# Side-chain swaps in a minibinder against an ESAT-6-like protein from Thermomonospora

Target sequence: MTQSAVDRAAMAQAAQDIDASANVIKGLQTRLDGAKTALRANWEGNASMAFEQVFARFNEDFSRVLRALEGMHQSLVQTKITYDAKEEMSQQAVNKVQALLNGTT

Starting binder sequence: SPREEFFKLMFEMLEELKKALSKIKKVRMSGGGPSKKFREELEEAEEKVDELEKMVKDKFDENSDEFKEFLKKLKKQ

Predicted structure:
């Protein structure tokens, strides 16, 4: 197995792992929203404002990291596409040399 | 308690992000690898996750024995 093939496999695995994590996170976000609603049903006084501030900051910064993660996912996919194209071009060059070596009459 | 569940979920989400970032970090590539911008973005994401984890911890009651045990189990994953 060539080093380029190892790199493509690693990129593909990382992309799959990111997709799996994104699905887990979506499920956790739904559960978090439910937990927030249950918490609000039992809040009294100023404690609710403190939790709203923590939740707002968490959502803002978590969403920023999640968008960065998606950008890194897109970068891995694009890099793999580039490596696949380089491999195809290299194979085409080898095929051309092989044809010349085999010759035609 | 509802408050503990709320913060446990926040920690679970952060740990899942950490797992994803760690797997990206392990990607090695011959012929140049990920761009400098990609690596910088990865480092910034890791720092932000650490900041969020500290914020959540600072705002949660750390005296809860149930929550301390939860954190130990989560970090073993």
């Amino acid at each position: 197995m060539t080093q380029s093939a190892v790199d493509r496999a690693a990129m593909a695995q990382a992309a799959q792992d990111i997709d799996a994590s994104a699905n887990v996170i979506k499920g956790l976000q739904t559960r978090l929203d439910g937990a927030k609603t249950a918490l609000r049903a039992n809040w009294e006084g100023n404690a609710s404002m403190a939790f709203e501030q923590v939740f707002a900051r968490f959502n803002e910064d978590f969403s920023r990291v999640l968008r960065a993660l998606e950008g890194m996912h897109q970068s891995l996919v694009q890099t793999k596409i580039t490596y696949d194209a380089k491999e195809e071009m290299s194979q085409q060059a080898v095929n051309k040399v092989q044809a010349l070596l085999n010759g035609t009459t | 308690s509802p408050r503990e569940e709320f913060f446990k979920l926040m920690f679970e989400m952060l740990e899942e992000l950490k797992k994803a970032l760690s797997k990206i970090k392990k990607v090695r590539m011959s012929g140049g690898g990920p761009s400098k911008k990609f690596r910088e973005e990865l480092e910034e994401a890791e720092e932000k996750v650490d900041e969020l984890e500290k914020m959540v911890k600072d705002k949660f009651d750390e005296n809860s024995d149930e929550f301390k045990e939860f954190l130990k189990k989560l970090k073993k994953q």

The site lay along the target's helices, where hydrophobic residues such as Leu32, Phe58, Phe62 and Met72 were flanked by charged ones such as Arg31 and Asp61. The 77-residue binder covered it with two helices and their connecting loop. All structures and binding outcomes here came from computation, not measurement. Each round made swaps in the incumbent, the best binder so far, and was compared with it.

## Round 1: Leu9→Tyr and Gly33→Glu

Leu9, in the binder's first helix, lay against target Arg31 and Leu32, while Gly33 in the loop grazed target Tyr83. Swapping them left predicted binding about level, and the incumbent stayed. Tyr9 added target Ala35, but Glu33 found no steady partner and binder Glu5 lost its salt bridge to Arg31. Gains and losses may have cancelled.

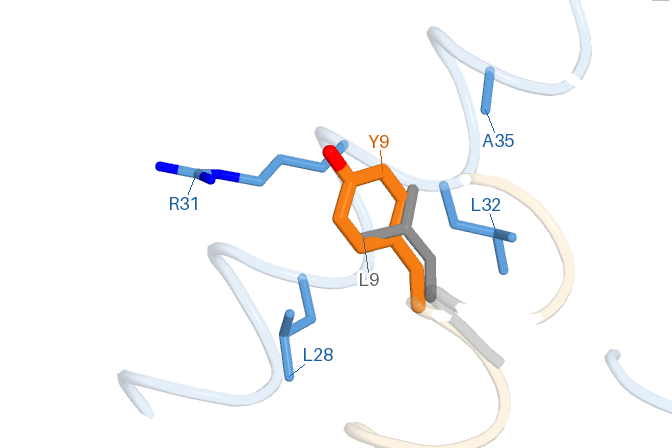
Leu9→Tyr beside target Leu28, Arg31, Leu32 and Ala35, with the old side chain gray, the new one orange and target residues blue. The close-ups each come from a single predicted structure, whose polar contacts are dashed; only those that persist from model to model count as bonds in the text.

## Round 2: Met10→Asp and Met29→Arg

Binder Met10 touched target Leu32 and Phe58, and Met29 in the loop met target Asp7, Met11, Thr79 and Tyr83. The variant came out far behind in the prediction. Asp10 kept only Phe58, Arg29 had no lasting contact, and binder Ser30 lost its hydrogen bonds to Asp7. Both swaps put charge on largely nonpolar surface, so either could have been responsible.

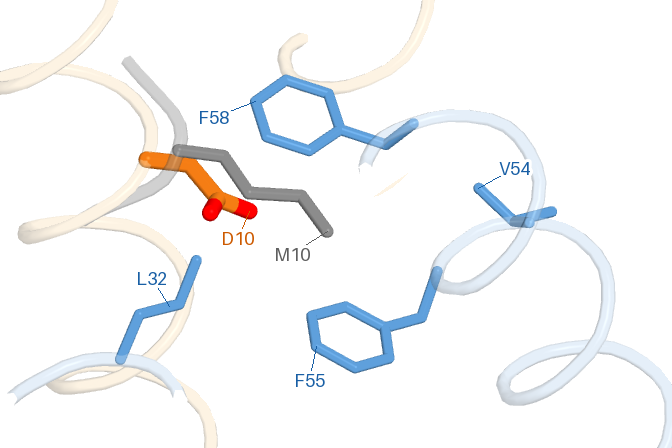
Met10→Asp with target Leu32, Val54, Phe55 and Phe58.

## Round 3: Arg3→Glu and Lys48→Ala

Binder Arg3 rested on target Phe51. Lys48, in the second helix, lay along target Asp61 and Val65, near the like-charged Arg64. Together the swaps were predicted to diminish binding sharply. Glu3 shifted to target Leu39 and Trp43, and Ala48 touched only Arg64. Relieving that repulsion may not have repaid the lost packing, although the charge reversal at position 3 could also have mattered.

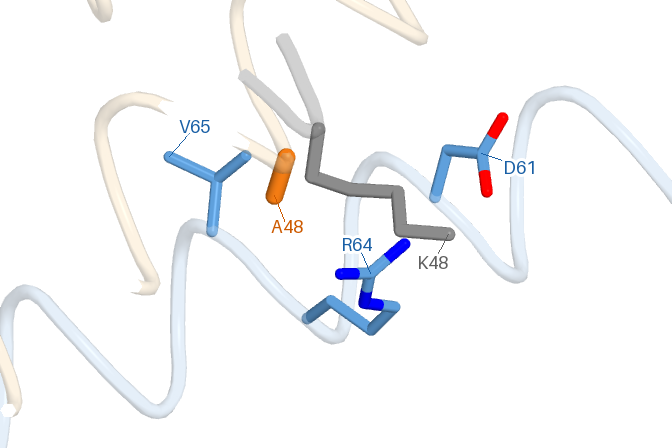
Lys48→Ala with target Asp61, Arg64 and Val65.

## Round 4: Met13→Thr and Lys48→Val

Binder Met13 reached target Leu28, Gln29, Leu32, Phe58 and Phe62, while Lys48 bordered target Asp61 and Val65. The prediction put this pair far behind. Val48 preserved that packing, but Thr13 retained only the phenylalanines, and binder Glu16 lost its hydrogen bond to target Ser21. Threonine was probably too short to fill methionine's place.

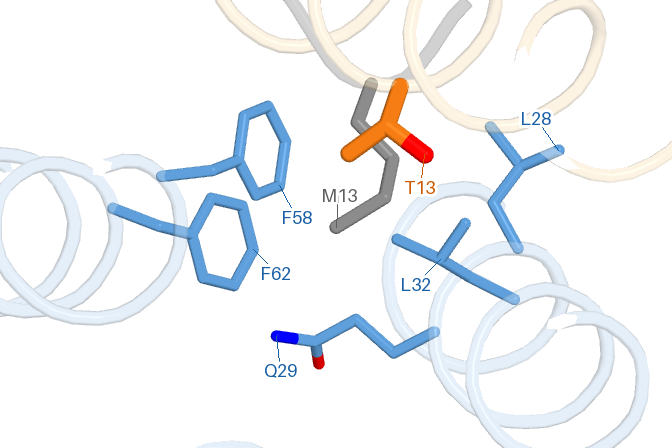
Met13→Thr among target Leu28, Gln29, Leu32, Phe58 and Phe62.

## Round 5: Leu14→Tyr and Ser30→Lys

Binder Leu14 sat against target Phe58. Ser30, in the loop, touched target Gln3 and hydrogen-bonded to Asp7 and Tyr83. Predicted binding was greatly diminished, and neither new residue held a steady contact. Tyrosine may have been too bulky beside Phe58, and lysine seemed unable to reproduce serine's close-range bonds.

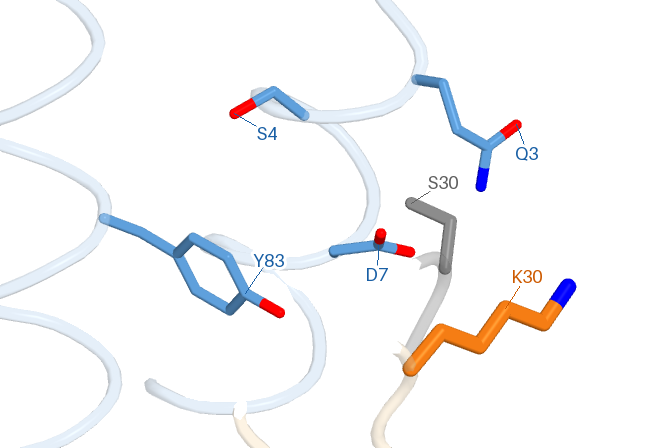
Ser30→Lys near target Gln3, Ser4, Asp7 and Tyr83.

## Round 6: Leu9→Phe and Leu14→Tyr

Both binder leucines became aromatic: Leu9, beside target Arg31 and Leu32, and Leu14, beside target Phe58. The design came out far behind in the prediction. Phe9 kept its partners, though the binder's Glu5 salt bridge vanished, whereas Tyr14 again disengaged. Shared with round 5, Tyr14 was the likelier cause.

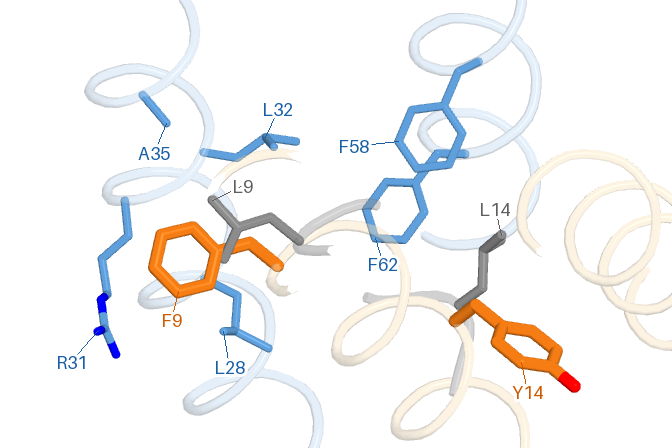
Leu9→Phe and Leu14→Tyr with target Leu28, Arg31, Leu32, Ala35, Phe58 and Phe62.

## Round 7: Met13→Thr and Lys48→Thr

Threonine replaced both binder Met13, in the target's patch around Leu28 and Phe62, and Lys48, over target Asp61 and Val65. These swaps were predicted to diminish binding severely. Thr48 kept its packing and hydrogen-bonded to target Arg64, but Thr13 touched only Phe62. This again suggested an underfilled patch, although both Thr13 variants also lacked Lys48.

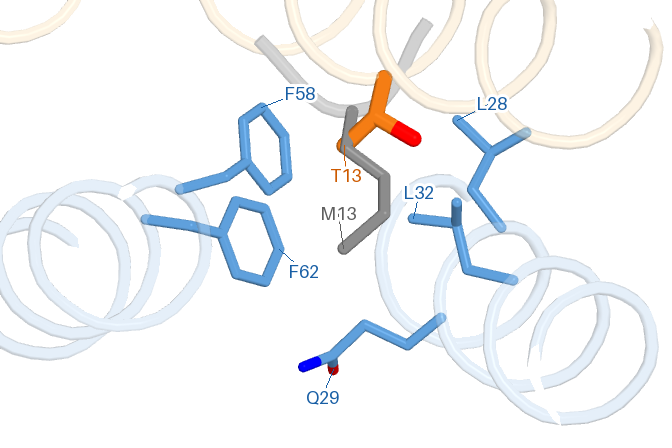
Met13→Thr shown with target Leu28, Gln29, Leu32, Phe58 and Phe62.

## Round 8: Arg3→Leu and Glu16→Asp

Binder Arg3 contacted target Phe51, and Glu16 hydrogen-bonded to target Ser21 while lying across Val24 and Ile25. In the prediction, the variant came out behind. Leu3 kept Phe51 and added target Leu39, but Asp16 retained only Ile25. One methylene shorter, aspartate apparently could not reach Ser21, which may explain the decline.

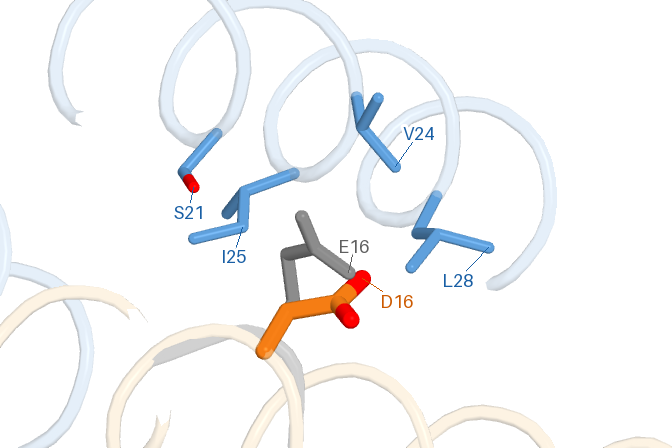
Glu16→Asp beside target Ser21, Val24, Ile25 and Leu28.

## Round 9: Glu16→Phe and Leu52→Glu

Binder Glu16 supplied the hydrogen bond to target Ser21, and Leu52 in the second helix nestled against target Phe58, Asp61 and Phe62. The pair came out far behind in the prediction. The complex could not be modelled reliably, so no new contacts could be read. Plausibly, removing a hydrogen bond and burying an acid near Asp61 both hurt.

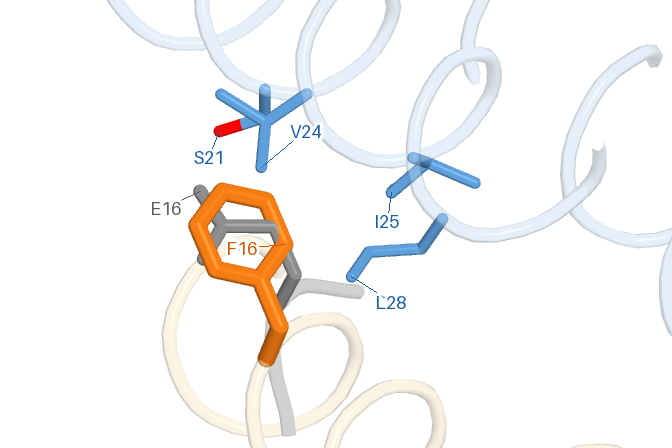
Glu16→Phe with target Ser21, Val24, Ile25 and Leu28.

## Round 10: Arg3→Lys and Phe6→Tyr

Near the binder's N-terminus, Arg3 touched target Phe51, and Phe6 lay among target Leu32, Lys36, Leu39 and Phe55. Predicted binding hardly moved, leaving the incumbent in place. Lys3 turned to target Trp43, while Tyr6 added Ala35 and Phe51. Preserving the positive charge and the aromatic ring probably made the swaps tolerable.

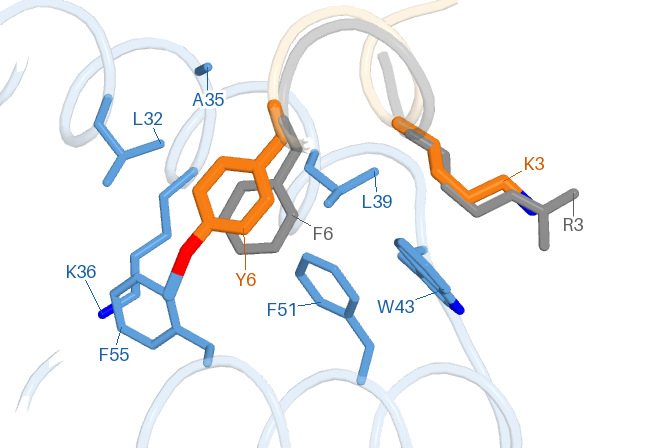
Phe6→Tyr and Arg3→Lys with target Leu32, Ala35, Lys36, Leu39, Trp43, Phe51 and Phe55.

## Round 11: Leu9→Phe and Lys23→Arg

Binder Leu9 adjoined target Arg31 and Leu32, and Lys23 formed a salt bridge with target Asp17. The prediction came out roughly even, and neither swap was kept. Arg23 maintained the bridge, and Phe9 gained target Ala35 as binder Glu5 lost Arg31. This tolerance of Phe9 strengthened the case against Tyr14 in round 6.

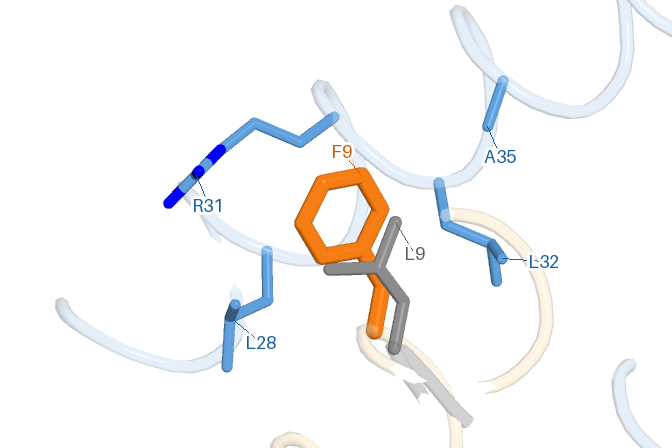
Leu9→Phe beside target Leu28, Arg31, Leu32 and Ala35.

## Round 12: Gly33→Val and Met55→Phe

Binder Gly33 only brushed target Tyr83, while Met55 in the second helix lay on target Arg57 and Phe58. The swaps were predicted to boost binding, and both entered the incumbent. The binder's new Phe55 met target Val54 and Arg57, and binder Met10 also reached Val54, suggesting tighter packing there. Val33 made no steady contact but might have stiffened the loop, so neither swap could be credited alone.

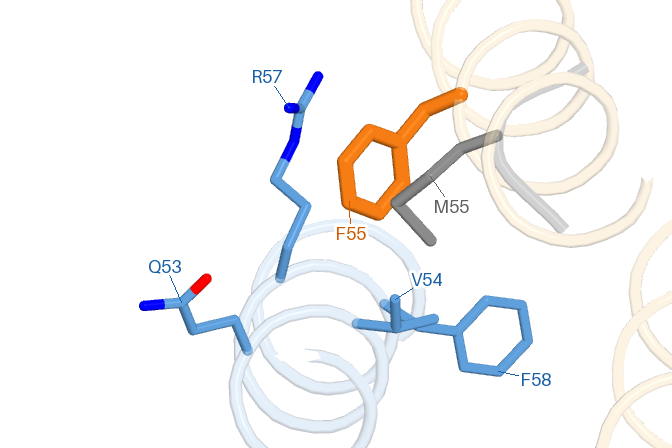
Binder Met55→Phe with target Gln53, Val54, Arg57 and Phe58.

## Round 13: Arg3→Trp and Leu52→Glu

Binder Arg3 leaned on target Phe51, and Leu52 on target Phe58, Asp61 and Phe62. This variant came out behind the new incumbent in the prediction. Trp3 covered target Leu39 and Phe51. Glu52 formed a salt bridge with target Arg57 but left both phenylalanines and sat near the like-charged Asp61. The bridge probably could not replace hydrophobic burial, in keeping with round 9.

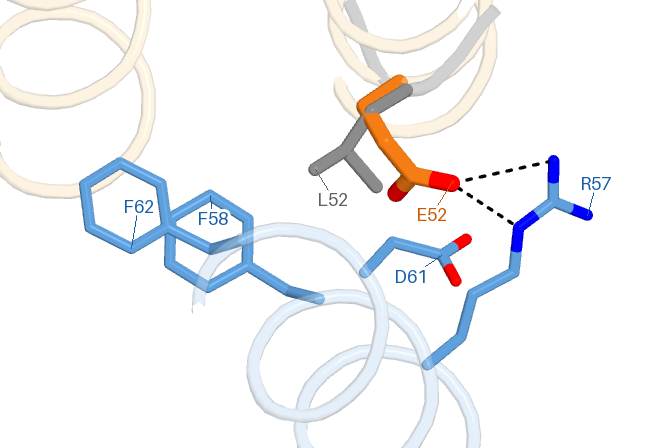
Leu52→Glu with target Arg57, Phe58, Asp61 and Phe62.

## Round 14: Leu17→Ala and Ala20→Val

A turn apart in the binder's first helix, Leu17 touched target Ile25, Phe62 and Val65, and Ala20 touched target Leu69. The pair came out ahead in the prediction and was carried forward. Ala17 kept only Phe62, but Val20 spread onto target Asp17, Ile18 and Ser21. Binder Leu14 gained Phe62 and binder Glu41 engaged target Gly71 and Met72, although Lys23 lost its salt bridge. Moving bulk along the helix may have seated the binder better.

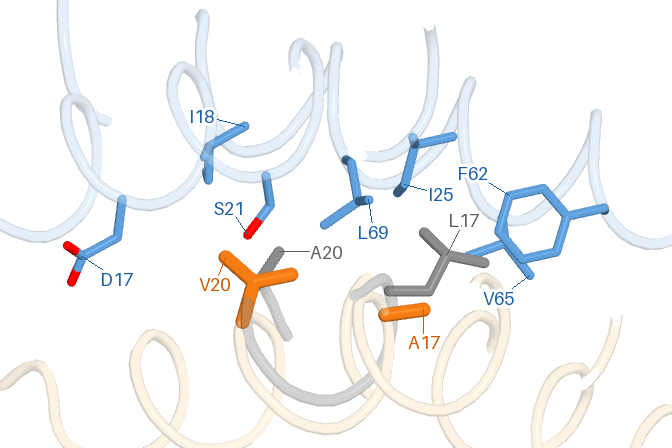
Ala20→Val and Leu17→Ala with target Asp17, Ile18, Ser21, Ile25, Phe62, Val65 and Leu69.

## Round 15: Glu41→Asp and Glu51→Ser

In the binder's second helix, Glu41 touched target Gly71 and hydrogen-bonded to the Met72 backbone, whereas Glu51 had no steady partner. Predicted binding was essentially unchanged, and the incumbent stood. Asp41 lay against target Ala68 and Met72 without the hydrogen bond, and Ser51 remained unengaged. That bond therefore seemed dispensable.

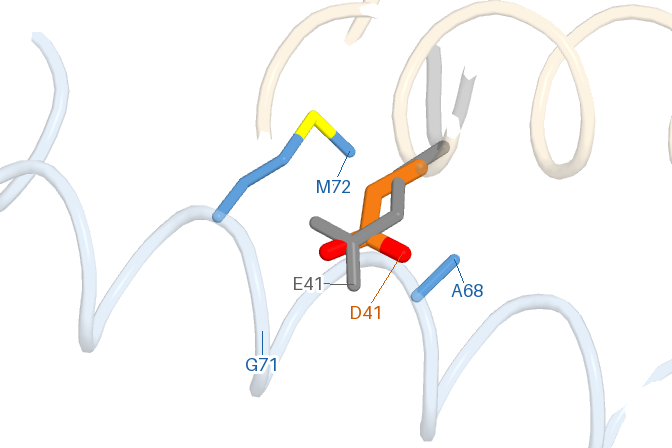
Glu41→Asp near target Ala68, Gly71 and Met72.

## Round 16: Val49→Trp and Phe55→Met

Binder Val49 sat against target Val65, and binder Phe55 against target Val54 and Arg57. The swaps were predicted to diminish binding greatly. Trp49 scarcely reached Val65, Met55 returned to Arg57 and Phe58, and binder Phe6 and Met10 lost Val54. Tryptophan was probably too large, but the reversal at position 55 may have contributed.

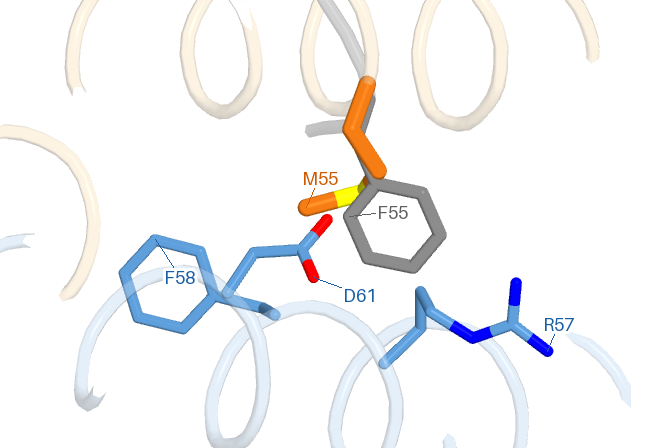
Binder Phe55→Met with target Arg57, Phe58 and Asp61, the old binder superimposed on the new pose.

## The resulting design

The best design was that of round 14, carrying Leu17→Ala, Ala20→Val, Gly33→Val and Met55→Phe. It came out ahead of the starting binder in the prediction, with a confidently modelled interface.

Final binder sequence: SPREEFFKLMFEMLEEAKKVLSKIKKVRMSGGVPSKKFREELEEAEEKVDELEKFVKDKFDENSDEFKEFLKKLKKQ

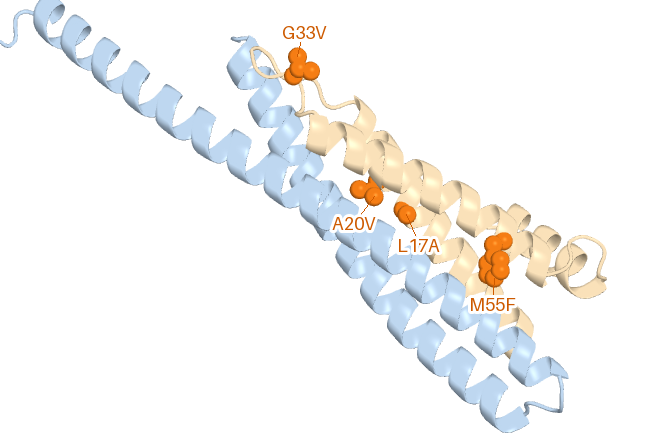
The final complex, with the target pale blue, the binder pale orange and side chains that differ from the start as orange spheres.

## What this target wants from a binder

Because swaps came in pairs, single-position preferences remained inferences. The predictions favored hydrophobic cover for the target's Leu28, Leu32, Phe58 and Phe62, supplied by binder Met10, Met13, Leu14 and Leu52, with an aromatic ring at position 6 and a compact valine at 49. They also favored alanine at 17 together with valine at 20, and phenylalanine at 55, near target Val54, together with valine at 33.

Among the binder's polar residues, the predictions supported a glutamate at 16 long enough to reach target Ser21, lysine at 48 beside target Asp61, and a basic residue at 3. In the loop, they favored keeping Met29 and Ser30 against the target's Met11 and Tyr83. Position 9 accepted aromatic rings, and positions 23, 41 and 51 tolerated modest swaps.

The predictions argued against acids at binder positions 10 and 52, a short side chain at 13, large aromatics at 14 and 49, and long basic residues at 29 and 30. New polar contacts at 48 and 52 did not rescue variants that had given up hydrophobic packing.